Interviewer: The target is a fungal N-terminal domain-containing protein from Mycena albidolilacea, possibly just one domain: MCDDVTVPIVLGALSLLPNNRYILLALAPTLVVVNVANAQRPTQKLDRVKHAIDGCKELLEGAKLTCARNHAELTDRTRRLSEVAVSASRIQVRLLEKHPDFTTWKGCIKYVRDMHDMWKKIHQCAKDVKEIGTSTFVTIENENQRKSGENIRDCDEICHALGSQASARRRRRLEQALGTGNTTVSYEALAYV

The starting design is a 63-residue minibinder: MIKEIIEYMKMLVDIAFFLDDDEDDEEERRMYDYFKRRLDNAGEDDLKEILIEFLRYLKKMLA

The two are predicted to dock like this:
């Protein structure tokens, strides 16, 4: 409504004014235009942050199950994520309780400062969640690398043991075949296992 | 007074653009930097012109 008509009217009026003294009169309508242009952006960004927090919670819970040796650091990240969640909730309350007073200059300034502070805090929450998530992905991948290395070593040990057993069985079978003296010699008796 | 108006306009620019490093439109980032730079260097005589340019950009955003 006001965005399609208000902006051309303000632009037209401002272009006709030769005196910068009227800039103050134009700042309040400009704030109204900015508020209309961004009516949903703070809420949408905060919703995305809340979804990222939920995703990060699930990542941390899964990581605690698979990365037991990292439990202390994952618990600390869970604590930090909870602090971010509290901060995001406080910002949402501020947005819901917002009562702009565009009729006074002090009201306009207060509104702009409040919105600017909330924007900074929303961005900080988003940054913190991303850092926690990235750190947790790194922890998970490092544990995967360690487990794979352990599995390789385990397989190598089994292969070495099986080779030693096979060699020992071959020696025992040969010793039995040669040492008994009573054994009918059969090439089938030399089969390896 | 002029300092207060410039500071107010800088905060309006911050609020209007709401930049996100991961999903920012390259044009939006360029225009944000432009308005911030204009306001950083602004004198009293520049404010009307900057406000007109800002309102024209907001009109484009709303379209």
């Amino acid at each position: 409504m006001c965005d399609d008509v208000t902006v051309p009217i303000v632009l037209g009026a401002l272009s006709l004014l030769p005196n910068n003294r009227y800039i103050l009169l134009a700042l309040a309508p400009t704030l109204v235009v900015v508020n209309v242009a961004n009516a949903q952006r703070p809420t949408q960004k905060l919703d995305r942050v809340k979804h990222a927090i939920d995703g990060c919670k699930e990542l941390l819970e899964g990581a605690k199950l698979t990365c037991a040796r990292n439990h202390a650091e994952l618990t600390d990240r869970t604590r930090r994520l909870s602090e971010v969640a509290v901060s995001a909730s406080r910002i949402q309350v501020r947005l819901l309780e917002k009562h702009p007073d565009f009729t006074t200059w002090k009201g306009c300034i207060k509104y702009v400062r409040d919105m600017h502070d909330m924007w900074k805090k929303i961005h900080q929450c988003a940054k913190d969640v991303k850092e926690i998530g990235t750190s947790t992905f790194v922890t998970i991948e490092n544990e995967n690398q360690r487990k794979s290395g352990e599995n390789i070593r385990d397989c190598d040990e089994i292969c070495h043991a099986l080779g030693s057993q096979a060699s020992a069985r071959r020696r025992r079978r040969l010793e039995q075949a040669l040492g008994t003296g009573n054994t009918t010699v059969s090439y089938e008796a030399l089969a390896y296992v | 007074m002029i300092k207060e108006i410039i500071e107010y306009m800088k905060m309006l620019v911050d609020i209007a653009f709401f930049l996100d490093d991961d999903e920012d439109d390259e044009e939006e980032r360029r225009m944000y930097d432009y308005f911030k730079r204009r306001l950083d260097n602004a004198g009293e005589d520049d404010l009307k012109e900057i406000l007109i340019e800002f309102l024209r950009y907001l009109k484009k955003m709303l379209a």

Where do they meet?

Designer: The binder's first and third helices lie against a largely helical site. The target offers a hydrophobic stretch including L14, L27, L31 and V34, and a helix bearing W105, V112, H116 and W119. All structures and binding outcomes here are computed, not measured.

Interviewer: Would the binder mutant Y8M+K59E bind more weakly than the starting design, or more strongly?

Designer: Probably neither, the model predicts. On the first helix, M8 keeps tyrosine's contacts with target W105, C108, I109 and V112, trading L27 for L31. On the third, E59 touches target V7 as lysine does. The start remains the working design.

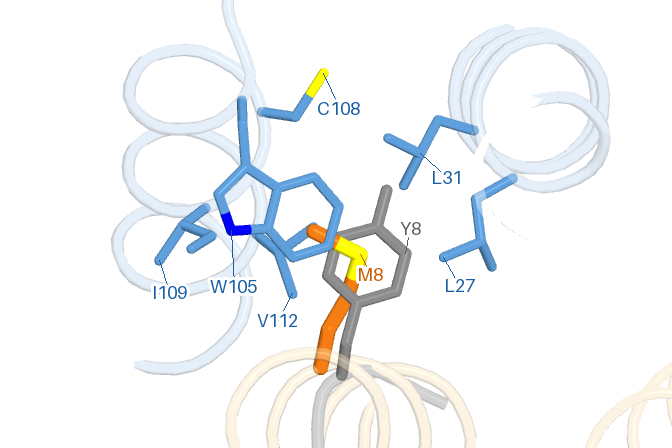
Y8M beside target W105, C108, I109 and V112, with the old side chain gray, the new orange and target residues blue. In every panel, a dashed line is a polar contact in that particular model; a bond that most other predictions lack is treated as absent in the text.

Interviewer: Imagine I15Y+K48F. How would affinity compare?

Designer: Far lower, by prediction, with no reliable placement. Binder I15 normally nestles among target V34, V112 and M115, while K48 hydrogen-bonds to the target backbone at L14 and L17. Tyrosine may crowd the first spot, and phenylalanine's ring cannot make those bonds.

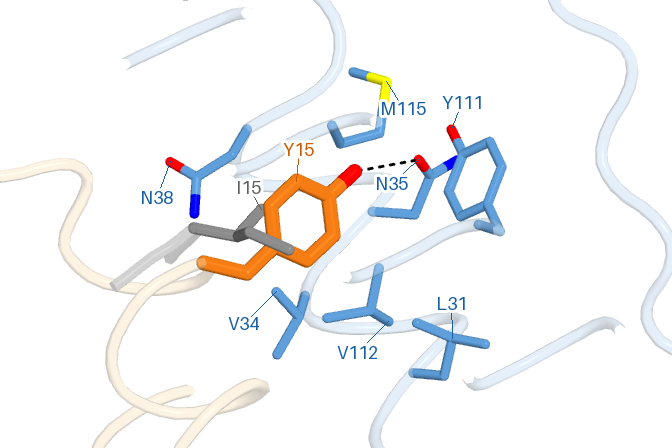
I15Y with target V34, V112 and M115.

Interviewer: What's M1R+A16L+E23Y likely to do to binding?

Designer: Likely nothing, in the model. R1 loosens the binder tip's contact with target L24. L16 gives up alanine's contact with target V34, but its backbone bonds to R41 as well as N38. Loop position 23 stays peripheral. None is kept.

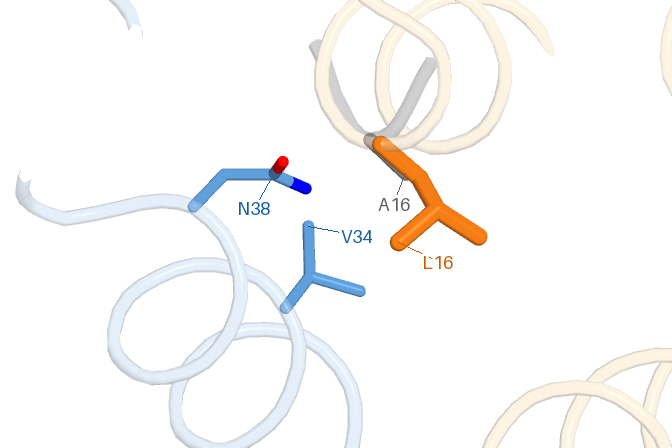
A16L with target V34 and N38.

Interviewer: What is the expected affinity change for M11L+K48N?

Designer: None to speak of is predicted. L11 retains target V112 and H116, losing R113. N48 still hydrogen-bonds to target L14's backbone, though not L17's, so a shorter polar side chain seems tolerable. The working design stands.

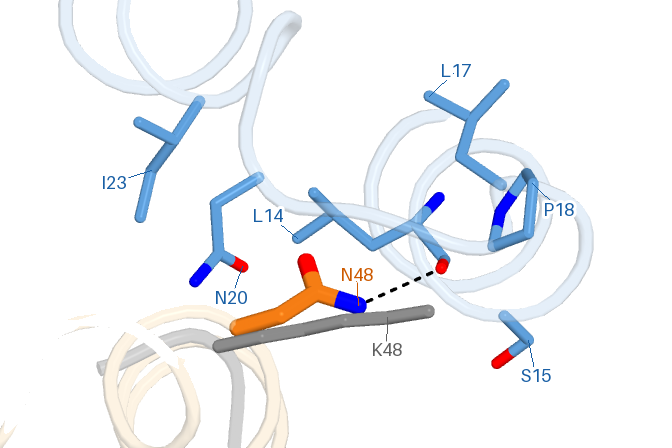
K48N with target L14, L17 and N20.

Interviewer: Would F18Y+L58E+L62M bind more weakly or more strongly?

Designer: More weakly, the model suggests, and the binder shifts. The ring at 18 leaves target R41 and K45 for K120 and H123, staying beside W119. M62 moves from target D3 and A37 to V7. E58 loses leucine's contact with target V33, plausibly because charge suits that greasy spot poorly.

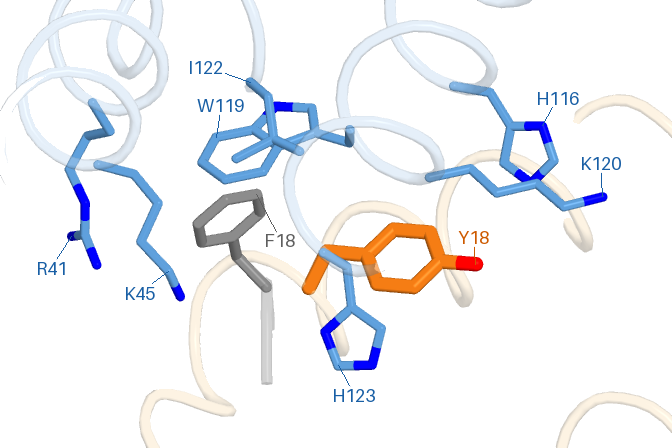
F18Y with target R41, K45, W119, K120 and H123.

Interviewer: Imagine only L19M differs. How does affinity compare?

Designer: Predicted affinity is higher, making this the working design. Leucine only grazes target W119 and H123, whereas M19 hydrogen-bonds to W119 through its backbone. The flexible side chain may let the helix end settle better.

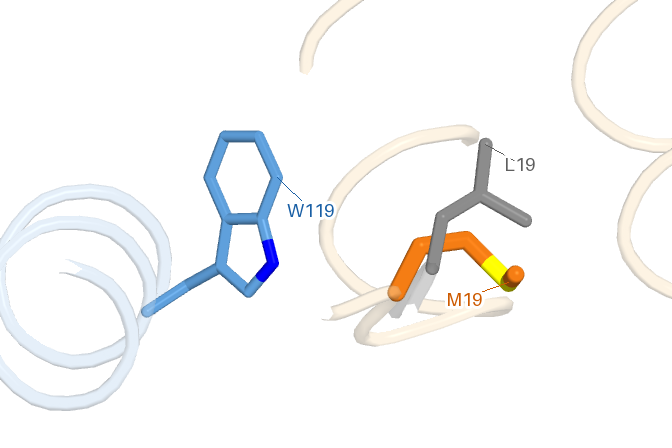
L19M with target W119.

Interviewer: What's Y8M likely to do on that background?

Designer: Likely enhance binding, by prediction, so we keep it. M8 adds target C108 and I109 to tyrosine's L27, W105 and V112, and binder M1, E4 and I5 now reach W105. Slimmer methionine may let the helix draw closer. The earlier neutral mutant includes K59E and lacks M19, so context may matter.

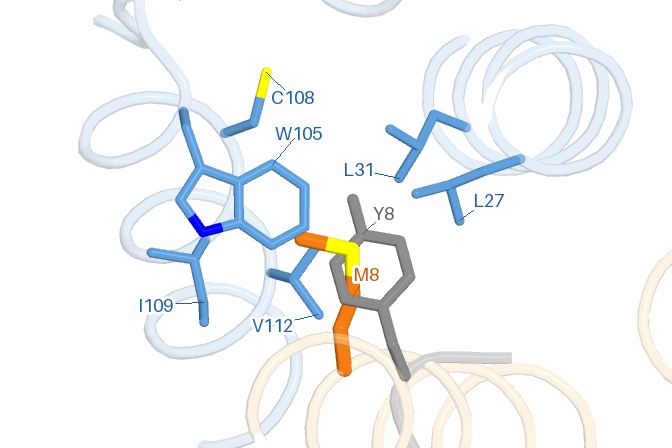
Y8M with target L27, W105, C108, I109 and V112.

Interviewer: What affinity change is expected for I2V?

Designer: A predicted decrease. Isoleucine merely brushes target N20, and valine has no lasting contact. The binder shifts, and its first residues leave target W105. These contacts don't explain why so small a trim matters.

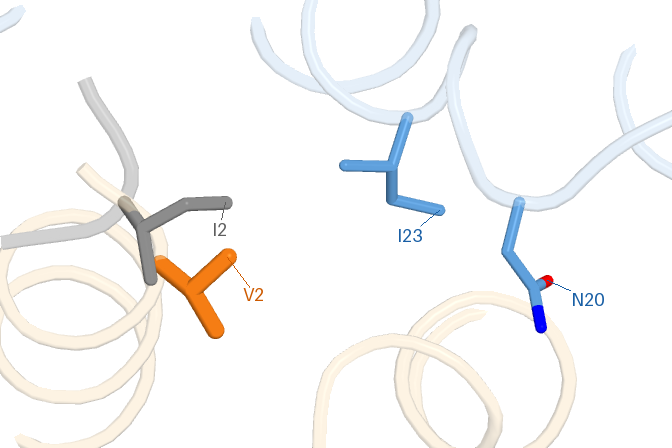
I2V with target N20 and I23.

Interviewer: Would L12V bind more weakly or more strongly?

Designer: Roughly equally, the model says, and it isn't kept. Mid-helix, the shorter valine holds target L31 but loses V34 and V112. The binder's first residues again leave target W105, so that loss alone needn't be costly.

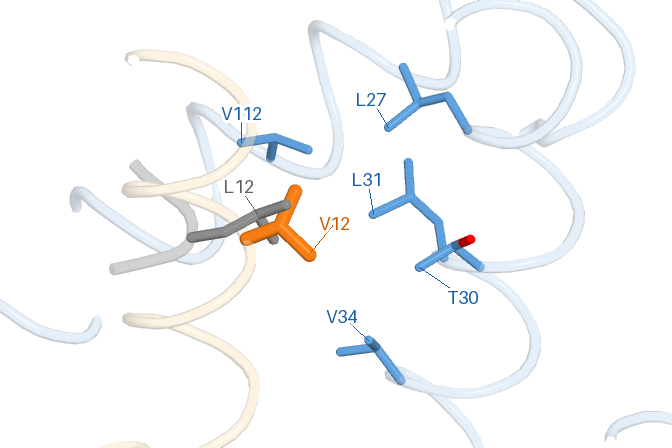
L12V with target L31, V34 and V112.

Interviewer: Imagine M11Y+M19I+L47V. How would affinity compare?

Designer: Much lower, as computed. Y11 loses target R113, while V47 still meets I23. M19 by now rests against target A37, R41 and W119, but I19 only skims W119. Branched isoleucine may fit poorly, though no change is isolated.

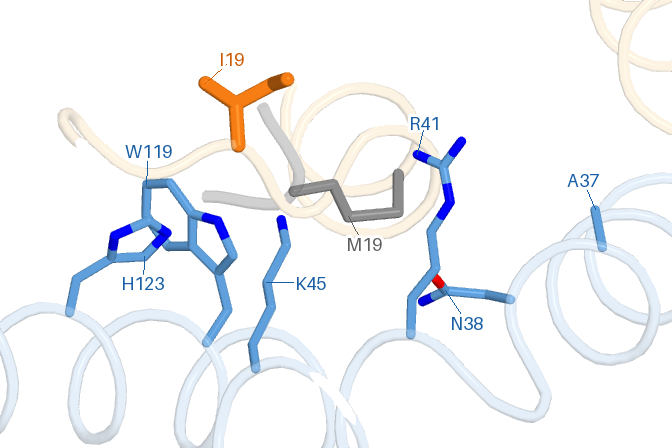
M19I with target A37, R41 and W119.

Interviewer: What's F17Y+F18W likely to do?

Designer: Likely strengthen binding, the model predicts, and both go forward. Position 17 has no stable target contact either way. W18 keeps phenylalanine's contacts with target W119, K120 and H123 and adds H116. Its broader ring plausibly covers more surface, though neither change appears alone.

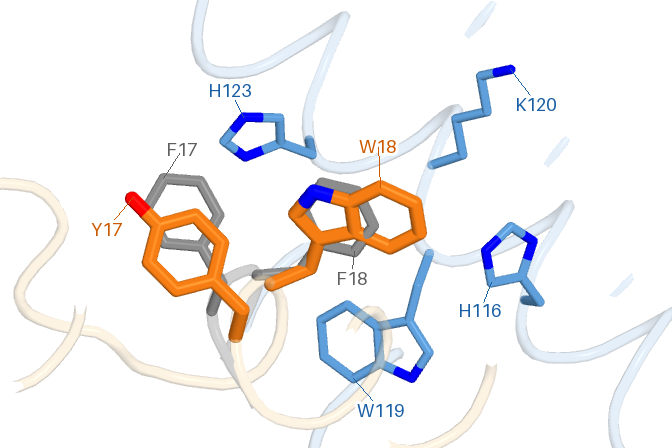
F18W and F17Y with target H116, W119, K120 and H123.

Interviewer: What affinity change is expected for L12F+D21Y+L51N?

Designer: A predicted increase, so all three join the working design. F12 adds target T30 to leucine's L31, V34 and V112. In the loop, Y21 exchanges a salt bridge with target R48 for contact with H123. On the third helix, N51 replaces leucine's packing with hydrogen bonds to target T30 and A26's backbone, apparently using polar atoms within a hydrophobic patch. Credit can't be divided.

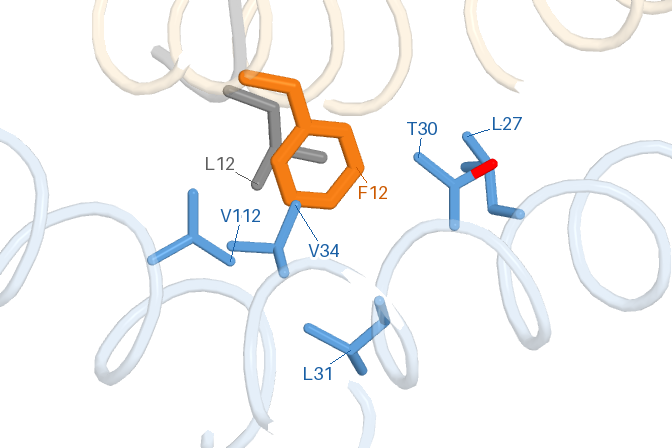
L12F with target T30, L31, V34 and V112.

Interviewer: Would M11F+E23M bind more weakly or more strongly?

Designer: Far more weakly, by prediction, and the complex becomes uncertain. A rigid ring may not fit where M11 lies against target V112, R113 and H116. Uncharged methionine also cannot keep the salt bridge that binder E23 now makes with target K130.

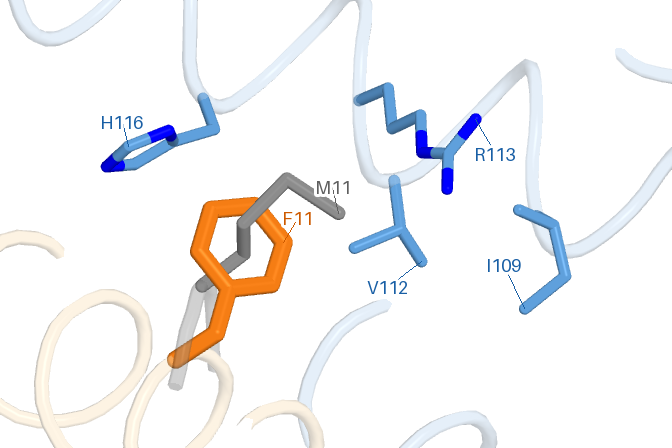
M11F with target V112, R113 and H116.

Interviewer: Imagine E4A+M9S+K48Y. How would affinity compare?

Designer: Far lower in the model, with the binder displaced. A4 loses glutamate's hydrogen bond to target W105, and S9 loses methionine's contact with L27. Y48 touches target I23 instead of bonding to the L14 and L17 backbone. Any of these losses could contribute.

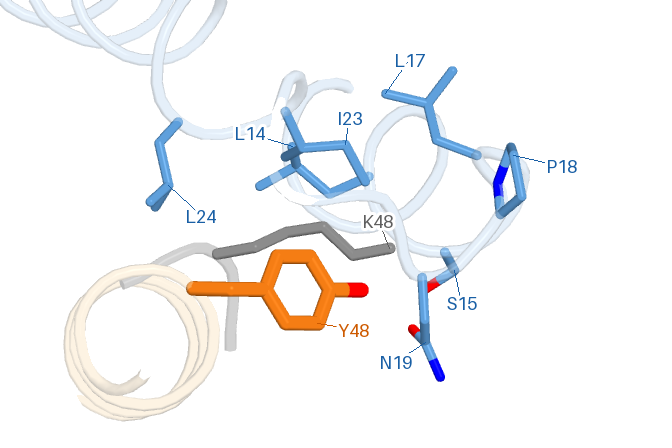
K48Y with target L14, L17 and I23.

Interviewer: What's E4R+E23D likely to do?

Designer: Likely diminish binding, as modelled. D23 preserves the salt bridge to target K130. R4 loses target W105 and I109 and brings positive charge near R113, so repulsion is a reasonable suspect.

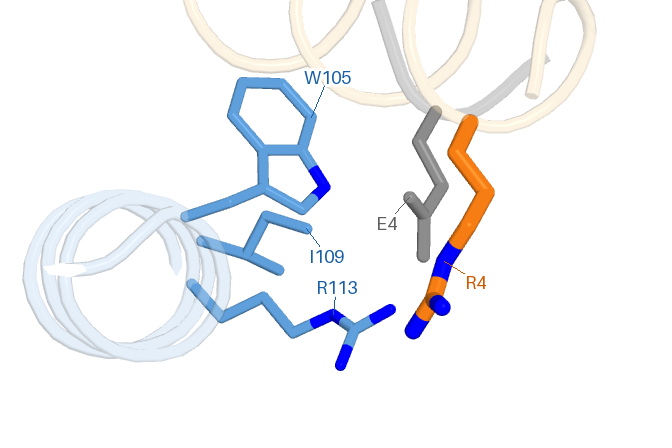
E4R with target W105, I109 and R113.

Interviewer: What affinity change is expected for M11Q+D14H+N51T?

Designer: A large predicted decrease, without a trustworthy binding arrangement. Q11 puts a polar group by target V112, H14 replaces the aspartate bonded to target H116, and T51 may be too short for asparagine's bonds to target A26 and T30. Their effects can't be separated.

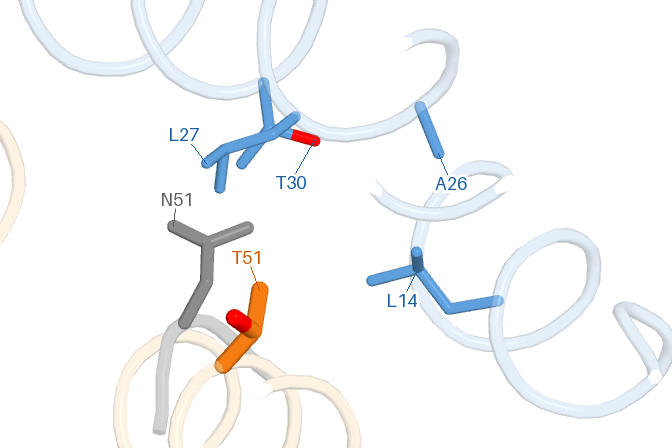
N51T with target A26 and T30.

Interviewer: Would D14Y alone bind more weakly or more strongly?

Designer: Much more weakly, the model predicts, again finding no convincing placement. Binder D14 sits against target H116 and hydrogen-bonds to it. A bulky, neutral ring probably cannot reproduce that short polar contact.

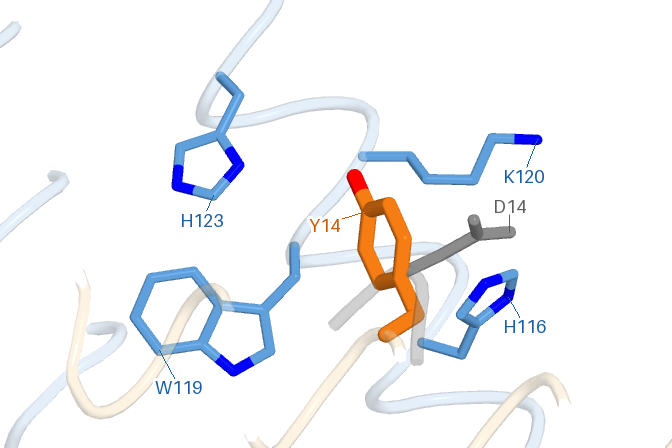
D14Y with target H116, W119 and K120.

Interviewer: Imagine L47M+F54D. How would affinity compare?

Designer: Far lower, as computed, and the binder shifts. M47 moves from target I23 to L24, while D54 loses phenylalanine's contact with T30. Putting charge on the third helix's hydrophobic face may be the problem, though it isn't isolated.

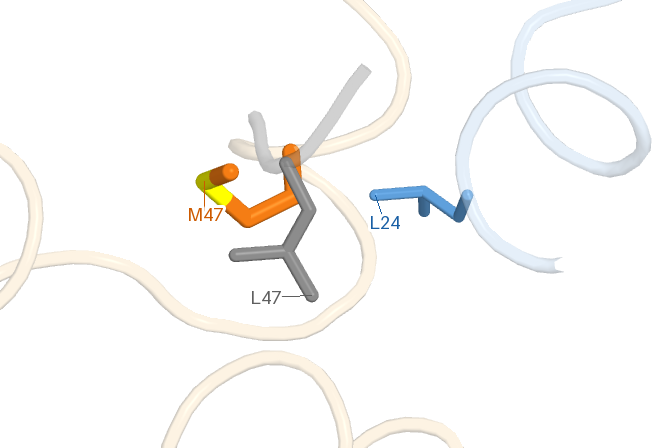
L47M with target L24, the old binder overlaid on the new pose.

Interviewer: Which design comes out best overall?

Designer: The one carrying Y8M+L12F+F17Y+F18W+L19M+D21Y+L51N. It is predicted to bind far better than the start, with a confidently modelled interface: MIKEIIEMMKMFVDIAYWMDYDEDDEEERRMYDYFKRRLDNAGEDDLKEINIEFLRYLKKMLA

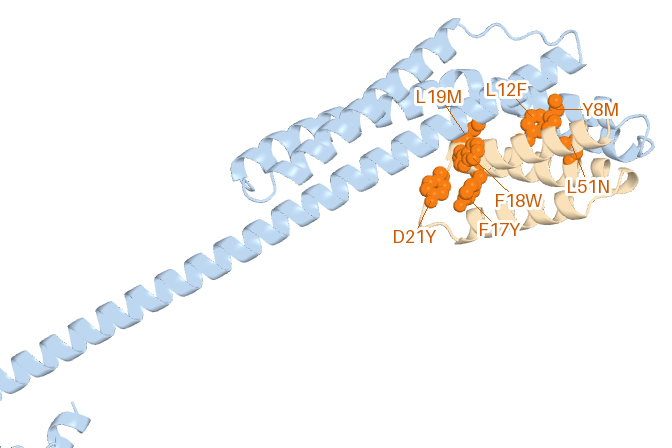
The whole final complex, target pale blue and binder pale orange, with side chains that differ from the start as orange spheres.

Interviewer: What does this target want from a binder?

Designer: The predictions favor a hydrophobic first helix: flexible methionine at 8 by target C108 and I109, an aliphatic side chain at 11, phenylalanine at 12 by L31, isoleucine at 15, tryptophan at 18 along H116 to H123, and methionine at 19 by W119. The third helix adds hydrophobic F54, L55 and L58 over target T30 and V33.

They also favor well-placed polar groups: binder E4 at target W105, D14 at H116, an acid at 23 facing K130, a hydrogen-bond donor at 48 for the L14 backbone, and N51 at A26 and T30.

They disfavor tyrosine at binder position 14 and valine at 2. Less certainly, since these changes come in combinations, they argue against aromatics at 11, 15 or 48, positive charge at 4, and acids at 54 or 58.